# Tuning a nanobody against a Halobacteroidaceae phosphoesterase

How does a binder grip a surface rich in carboxylates, which are already comfortable in water? This site on a phosphoesterase from Halobacteroidaceae mixes acidic side chains with exposed backbone and a few hydrophobic residues, and our binder is a nanobody. All structures and outcomes here are model predictions, so experiments could tell a different story.

Target sequence: MKLAIFSDSHGYGDRIKQVVESLSDIDYILYAGDVLKDLDAINVPKGVELVAVKGNCDYRTEYPEDRVINIDESKIFLTHGHKYNIKRGLDRLYYKARELDSNIVIFGHTHCRCAIEEDGILFFNPGSISIPRDGKKASYGLVEINNSIIKYKHIDFA

Starting nanobody: QVQLVESGGGLVQAGGSLRLSCAASGFTISGSNAYWYRQAPGKEREWVAAIFSSGGRTRYADSVKGRFTISRDNAKNTVYLQMNSLKPEDTAVYYCNVRRSLGGGEMEDYWGQGTQVTVSA

A model of the two together, with the target as the first chain:
């Protein structure tokens, strides 16, 4: 299972569209919020599942704040992260991931890339596809779950 | 070939004890996070206990705290679950799960096939 992961596009939905069109053999698109309207720009490929949550800049939406999805033996917790005070650290997100028994946590909000493994849990922020705040290029994430192996990386956007 | 093999399950009367073992082969359990899960018939699999990588820090589900103890023997490449004061509600298939970092943006997540524990009244 191959996951393309985006967050914090803030009006640059065409960047998500461009990346999705360049990728082959993805099974999921995960979007960690800010701003959901950007998803209108993408044509979701046939057989690909789009999973999205709202961020702090998203209002009047049917999208939830948090989602849990199962992919093979992995339980993925998707959240924007603002309700867990993520700018002050991972502690609240960690305890929620433990409560949910998730082994993969996908979040956004900070506009900063993150790939930290703690207690067998992957904490992954794809960075912002538009407005990074970590001194790096705009980015997205790729996560591949293949049987008992989980691979993850950040990809620079142009 | 990587394998996790659980053993030590069986039938026991309420109030009794069992010790489960999870023997790893094809990889080294040292430096990993190990978990026990259980699944009763018709229910979702639930987390029971964890022992984290170096340092031996442990965590337990509220339903087993004070009765169950997770441990690890790196020399024997084995994780244990000591289950005391067993209750009929503890009846389930018990699964071992081991998670290990490979570095370089990779992690492993292995599961055993499970061992049945049945606690009679």

Numbering runs sequentially along each chain rather than following an antibody scheme. Each variant is built on, and compared with, the incumbent, the best design so far.

1. Q: What do Arg99Phe, Ser101Arg and Glu106Arg do to the binder's CDR3 loop? Arg99 hydrogen-bonds to the backbone of target Gly120, Ser101 hydrogen-bonds to target Glu117, and Glu106 forms a salt bridge with target Lys151. A: The trio is predicted to be very harmful, and the variant finds no reliable binding position. Three polar links change at once, so no single swap can be blamed.

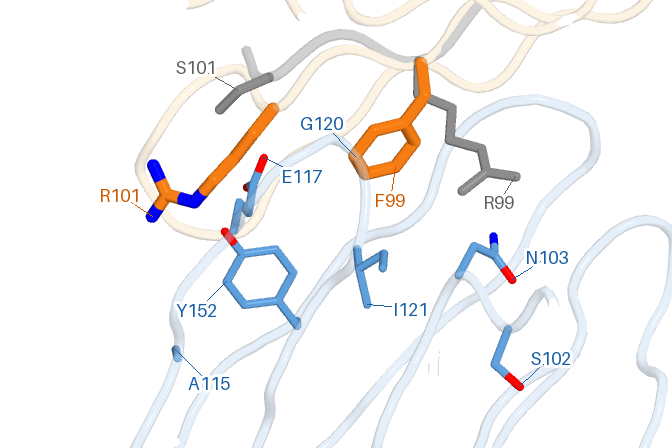
Arg99Phe and Ser101Arg overlaid on the earlier pose near target Glu117 and Gly120, with old side chains gray, new ones orange and target residues blue. The close-ups each come from a single predicted structure, whose polar contacts are dashed; only those that persist from model to model count as bonds in the text.

2. Q: How about Arg99Met, Gly105Arg and Glu108Asp, also in CDR3? Arg99 holds target Gly120, Gly105 pairs backbone to backbone with target Tyr152, and Glu108 rests on target Ile149. A: This combination is predicted to be severely harmful, leaving the complex uncertain. Methionine cannot reproduce arginine's hydrogen bond, and replacing glycine may restrict the loop's shape, but either explanation is a guess.

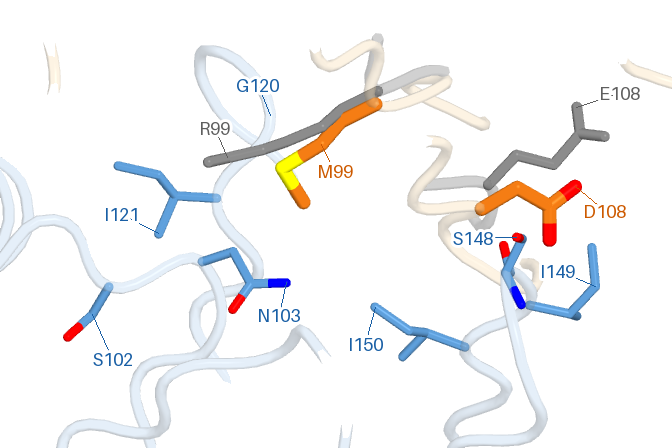
Arg99Met and Glu108Asp overlaid on the earlier pose near target Gly120 and Ile149.

3. Q: What follows from Glu106Arg, Met107Tyr and Asp109His? In CDR3, Glu106 pairs with target Lys151. Met107 touches target Glu117 and Ile150, bonding to the latter's backbone, while Asp109 hydrogen-bonds to target Asn103 and Ser148. A: No dependable complex emerges, and the set is predicted to be very harmful. Arginine might repel the target's lysine, or the new rings might crowd the backbone pairing.

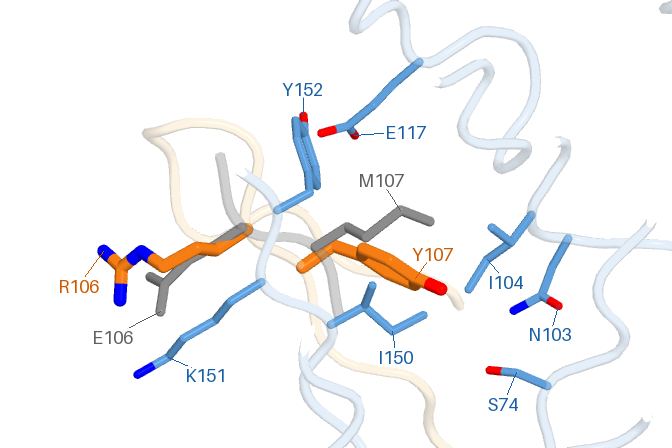
Met107Tyr and Glu106Arg overlaid on the earlier pose near target Glu117, Ile150 and Lys151.

4. Q: What happens with Arg57Gly and Arg99Ala? Arg57, in CDR2, makes a salt bridge with target Asp119, and Arg99 bonds to neighboring target Gly120. A: Trimming both is predicted to be highly harmful, with no trustworthy placement of the binder. Losing two positive charges beside an acidic loop is a plausible cause, though their shares cannot be separated.

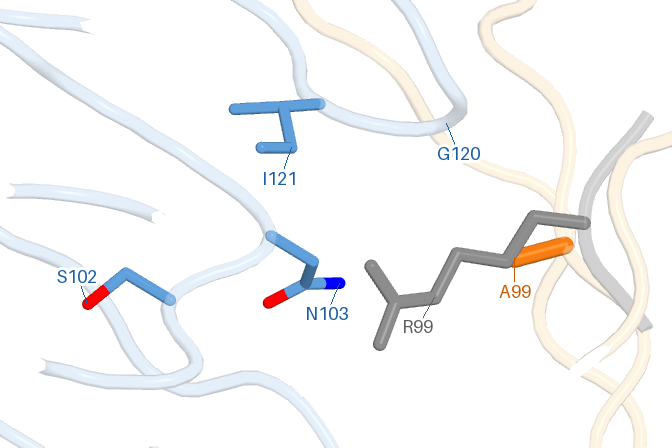
Arg99Ala overlaid on the earlier pose near target Asn103 and Gly120.

5. Q: How do Ser54Lys and Asp109Asn fare? Ser54, in CDR2, has no lasting contact with the target, while Asp109 bonds to target Asn103 and, through its backbone, Ser148. A: The pair is predicted to be helpful and becomes the incumbent. Lys54 forms a salt bridge with target Glu118. Asn109 keeps the Ser148 bonds and trades Asn103 for the backbone of target Glu73. Nearby packing shifts too: binder Tyr37 meets target Asp101, and Met107 gains target Gly120 while packing less on Ile150. Both swaps make the binder more positive, which probably suits this acidic surface, but neither is tested alone.

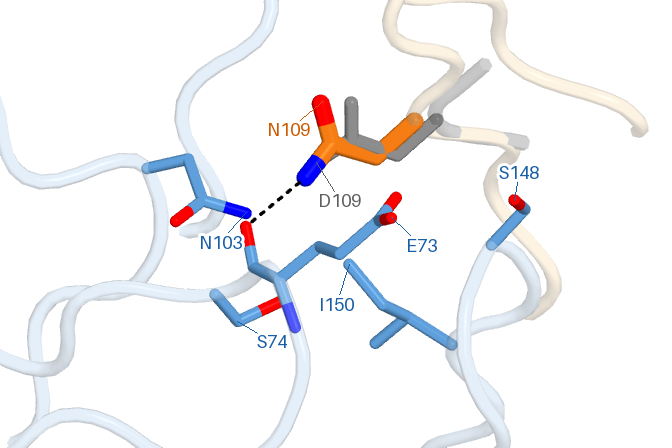
Asp109Asn with target Glu73, Asn103 and Ser148.

6. Q: What does Met107Arg do by itself? This CDR3 methionine nestles against target Glu117, Gly120, Leu122 and Tyr152, and its backbone pairs with target Ile150. A: The swap is predicted to be very harmful. Yet Arg107 keeps the backbone pairing and adds a salt bridge to Glu117 and a hydrogen bond to the Gly120 backbone. Those contacts do not explain the loss. Perhaps stripping water from a charge in this partly hydrophobic spot costs more than the new bonds repay.

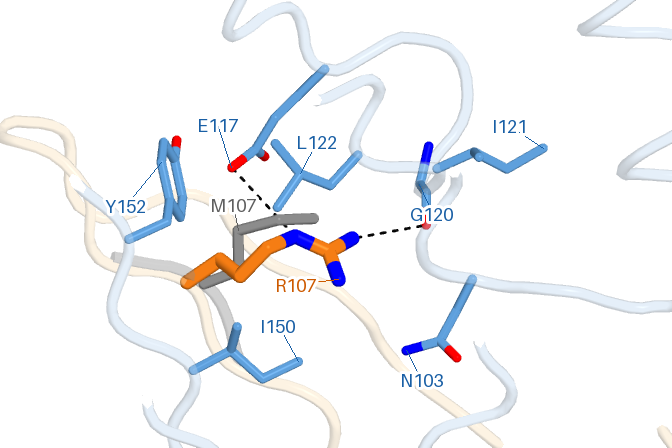
Met107Arg among target Glu117, Gly120, Leu122, Ile150 and Tyr152.

7. Q: Where do Arg57Leu and Ser101Asp lead? Arg57 in CDR2 pairs with target Asp119, and Ser101 in CDR3 hydrogen-bonds to target Glu117. A: Together they are predicted to be strongly harmful. Leu57 makes no persistent contact, and Asp101 of the binder puts a negative charge beside Glu117. Binder Asn33 picks up a bond to that glutamate, but it probably cannot offset both a lost attraction and a new repulsion.

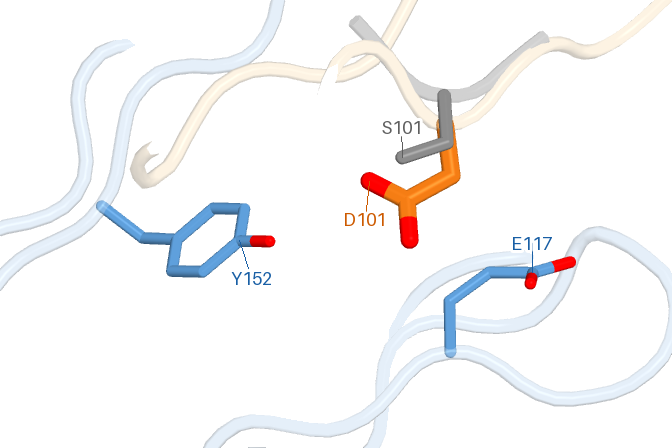
Ser101Asp with target Glu117 and Tyr152.

8. Q: What about Ser32Gly? This CDR1 serine has no regular contact with the target. A: The swap is predicted to be harmless, with essentially no change, and the incumbent stays. Glycine makes no steady contact either, so the interface apparently asks little of this side chain.

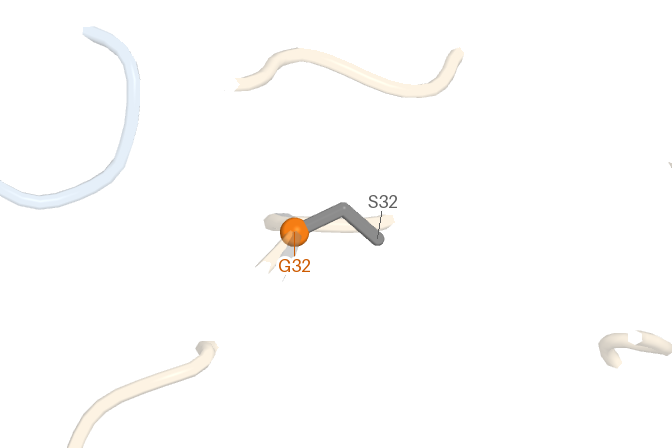
Ser32Gly, with no target residue close enough to draw.

9. Q: What is the effect of Phe52Asn? The CDR2 phenylalanine lies against target Asp119. A: This one is predicted to be harmful. Asn52 only grazes the aspartate. The broad ring likely supplies a close fit that a small amide cannot, even beside a charged partner.

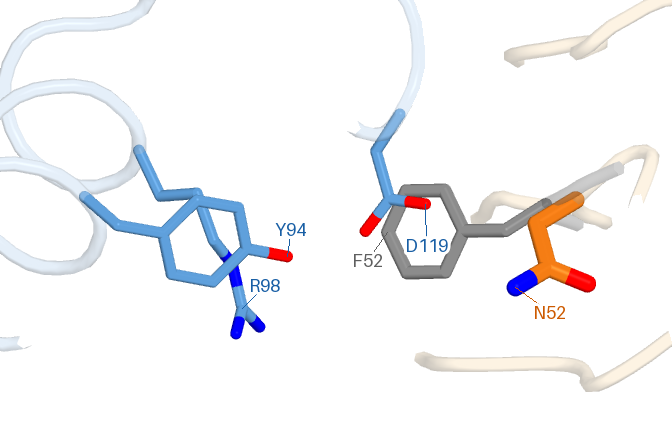
Phe52Asn with target Tyr94, Arg98 and Asp119.

10. Q: How does CDR3 respond to Arg99Leu, Glu106Gln and Glu108Thr? Arg99 touches target Asn103 and bonds to Gly120, Glu106 rests on target Ile149 and Lys151, and Glu108 brushes target Ser148 and Ile149. A: The predicted effect is very harmful, and the binder has no convincing pose. Every variant replacing Arg99 has ended this way, which makes it the main suspect, although it never changes alone.

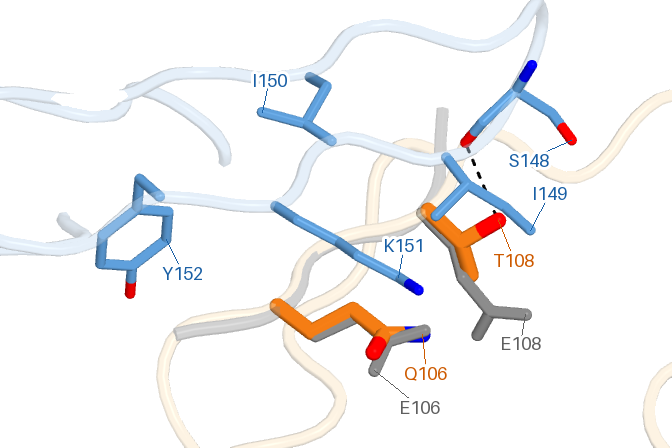
Glu106Gln and Glu108Thr overlaid on the earlier pose near target Ser148, Ile149 and Lys151.

11. Q: What comes of Asn33Asp? This CDR1 asparagine sits against target Asp119 and Gly120. A: The swap is predicted to be helpful, and the variant takes over as incumbent. Asp33 keeps both contacts and adds a hydrogen bond to the Gly120 backbone, despite approaching the like-charged Asp119. A close encounter between binder Arg59 and target Arg98 also drops away in this model. A carboxylate is a good acceptor for a backbone NH, which may outweigh the repulsion.

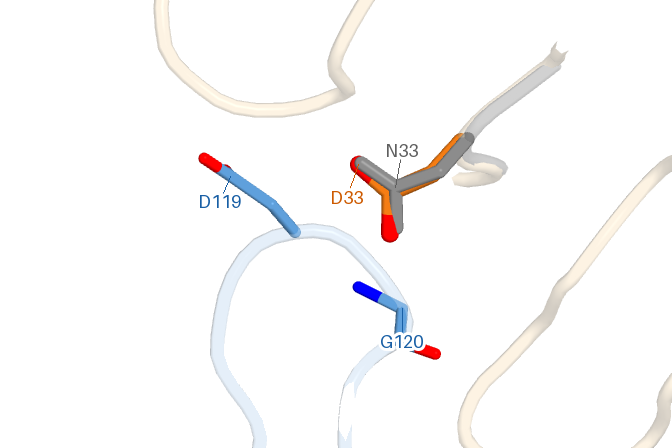
Asn33Asp with target Asp119 and Gly120.

12. Q: What do Ser30Ile, Glu106Ile and Glu108Ala bring? Ser30 in CDR1 has no stable target contact, while in CDR3, Glu106 leans on target Lys151 and Glu108 on target Ile149. A: Predicted to be helpful, all three pass into the new incumbent. Ile30 stays clear of the target, Ile106 lies along Lys151, and Ala108 only skims Ser148 and Ile149. In the binder's framework, Tyr37 gains a hydrogen bond to target Asp101, and Arg45 regains its starting salt bridge with target Glu73. Shedding two negative charges may help, as may isoleucine's fit against lysine's carbon chain, but the credit belongs to the group.

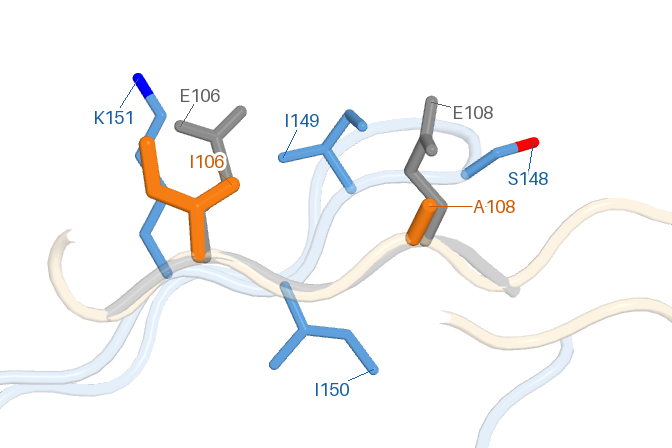
Glu106Ile and Glu108Ala with target Ser148, Ile149 and Lys151.

13. Q: What does Ala108Gly change? The CDR3 alanine makes only glancing contact with target Ser148 and Ile149. A: Removing its methyl group is predicted to be harmless, a near tie that leaves the incumbent in place. Gly108 touches the same residues just as lightly, suggesting that the methyl adds little.

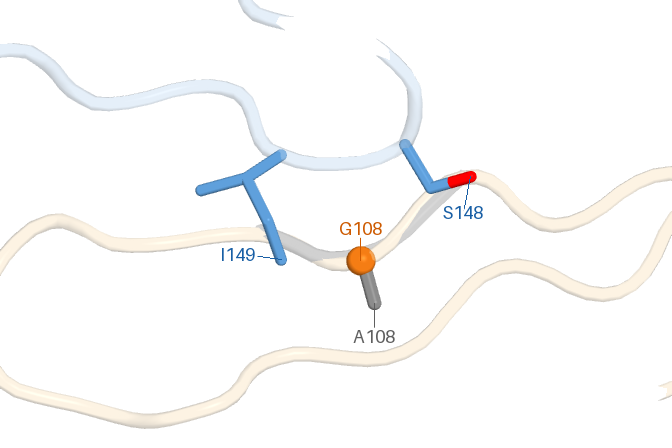
Ala108Gly with target Ser148 and Ile149.

14. Q: How do Ser101Asn, Met107Glu and Tyr110Leu play out in CDR3? Ser101 bonds to target Glu117, Met107 fills the space by target Glu117, Gly120, Leu122 and Tyr152, and Tyr110 covers target Ser148. A: These swaps are predicted to be very harmful, and the model cannot settle on a complex. A charge at binder position 107 is again suspect, this time a negative one near Glu117, but the other swaps may contribute.

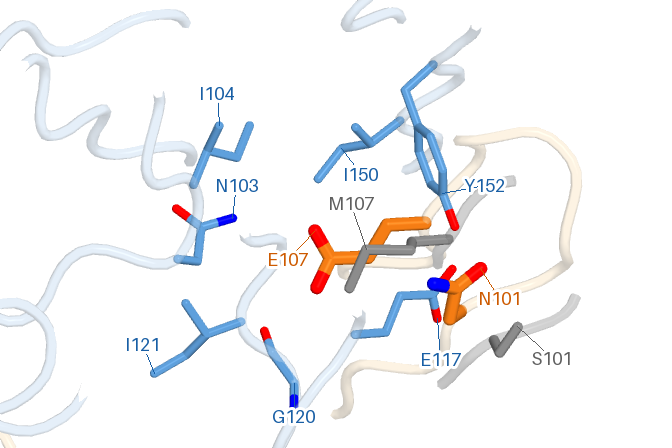
Met107Glu and Ser101Asn overlaid on the earlier pose near target Glu117, Gly120 and Tyr152.

15. Q: And Ser101Trp? The CDR3 serine hydrogen-bonds to target Glu117. A: Tryptophan is predicted to be harmful here. It presses against Glu117 and hydrogen-bonds to target Tyr152 instead. Meanwhile binder Ile106 loses target Lys151, and binder Asp33 ends up near the like-charged Glu117. The bulky ring probably disturbs its neighbors while giving up a well-placed hydroxyl.

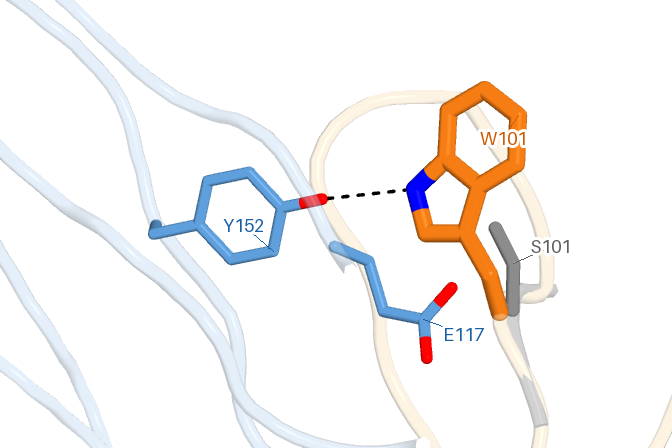
Ser101Trp with target Glu117 and Tyr152.

The best design overall is variant 12, carrying Ser30Ile, Asn33Asp, Ser54Lys, Glu106Ile, Glu108Ala and Asp109Asn. It is predicted to be a large improvement on the start, with a confidently modelled interface.

Final nanobody: QVQLVESGGGLVQAGGSLRLSCAASGFTIIGSDAYWYRQAPGKEREWVAAIFSKGGRTRYADSVKGRFTISRDNAKNTVYLQMNSLKPEDTAVYYCNVRRSLGGGIMANYWGQGTQVTVSA

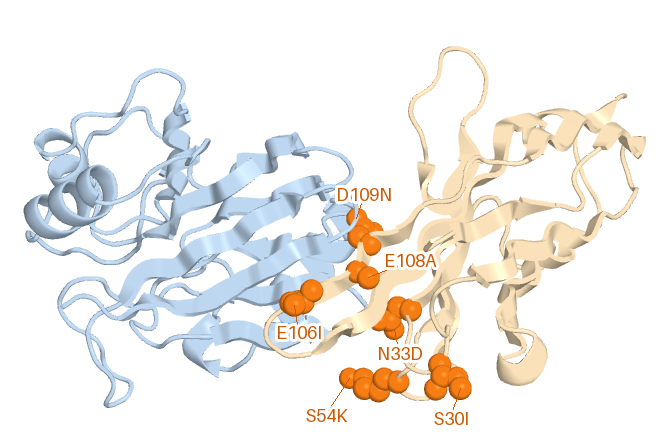
The final complex, with the target pale blue, the binder pale orange and side chains that differ from the start as orange spheres.

So what does this target want? The predictions favor a CDR3 whose backbone, at positions 105, 107 and 109, pairs with target Tyr152, Ile150 and Ser148. They favor uncharged methionine at binder position 107 and a small hydroxyl at 101 facing target Glu117. Around the target's Glu118, Asp119 and Gly120, the preferred binder offers positive charges from Lys54, Arg57 and Arg99, a ring from Phe52, and backbone hydrogen bonds through Asp33, Tyr35 and Arg99. Framework Tyr37 and Arg45 engage target Asp101 and Glu73.

Neutral residues at binder positions 106, 108 and 109 also appear welcome, though the evidence comes from grouped swaps, and positions 32 and 108 tolerate glycine. The models argue against a charge at 107, bulk or acid at 101 and a small amide at 52, and they suggest caution about removing Arg57 or Arg99. Even on this acidic surface, a charge seems to help or hurt according to exactly where it sits.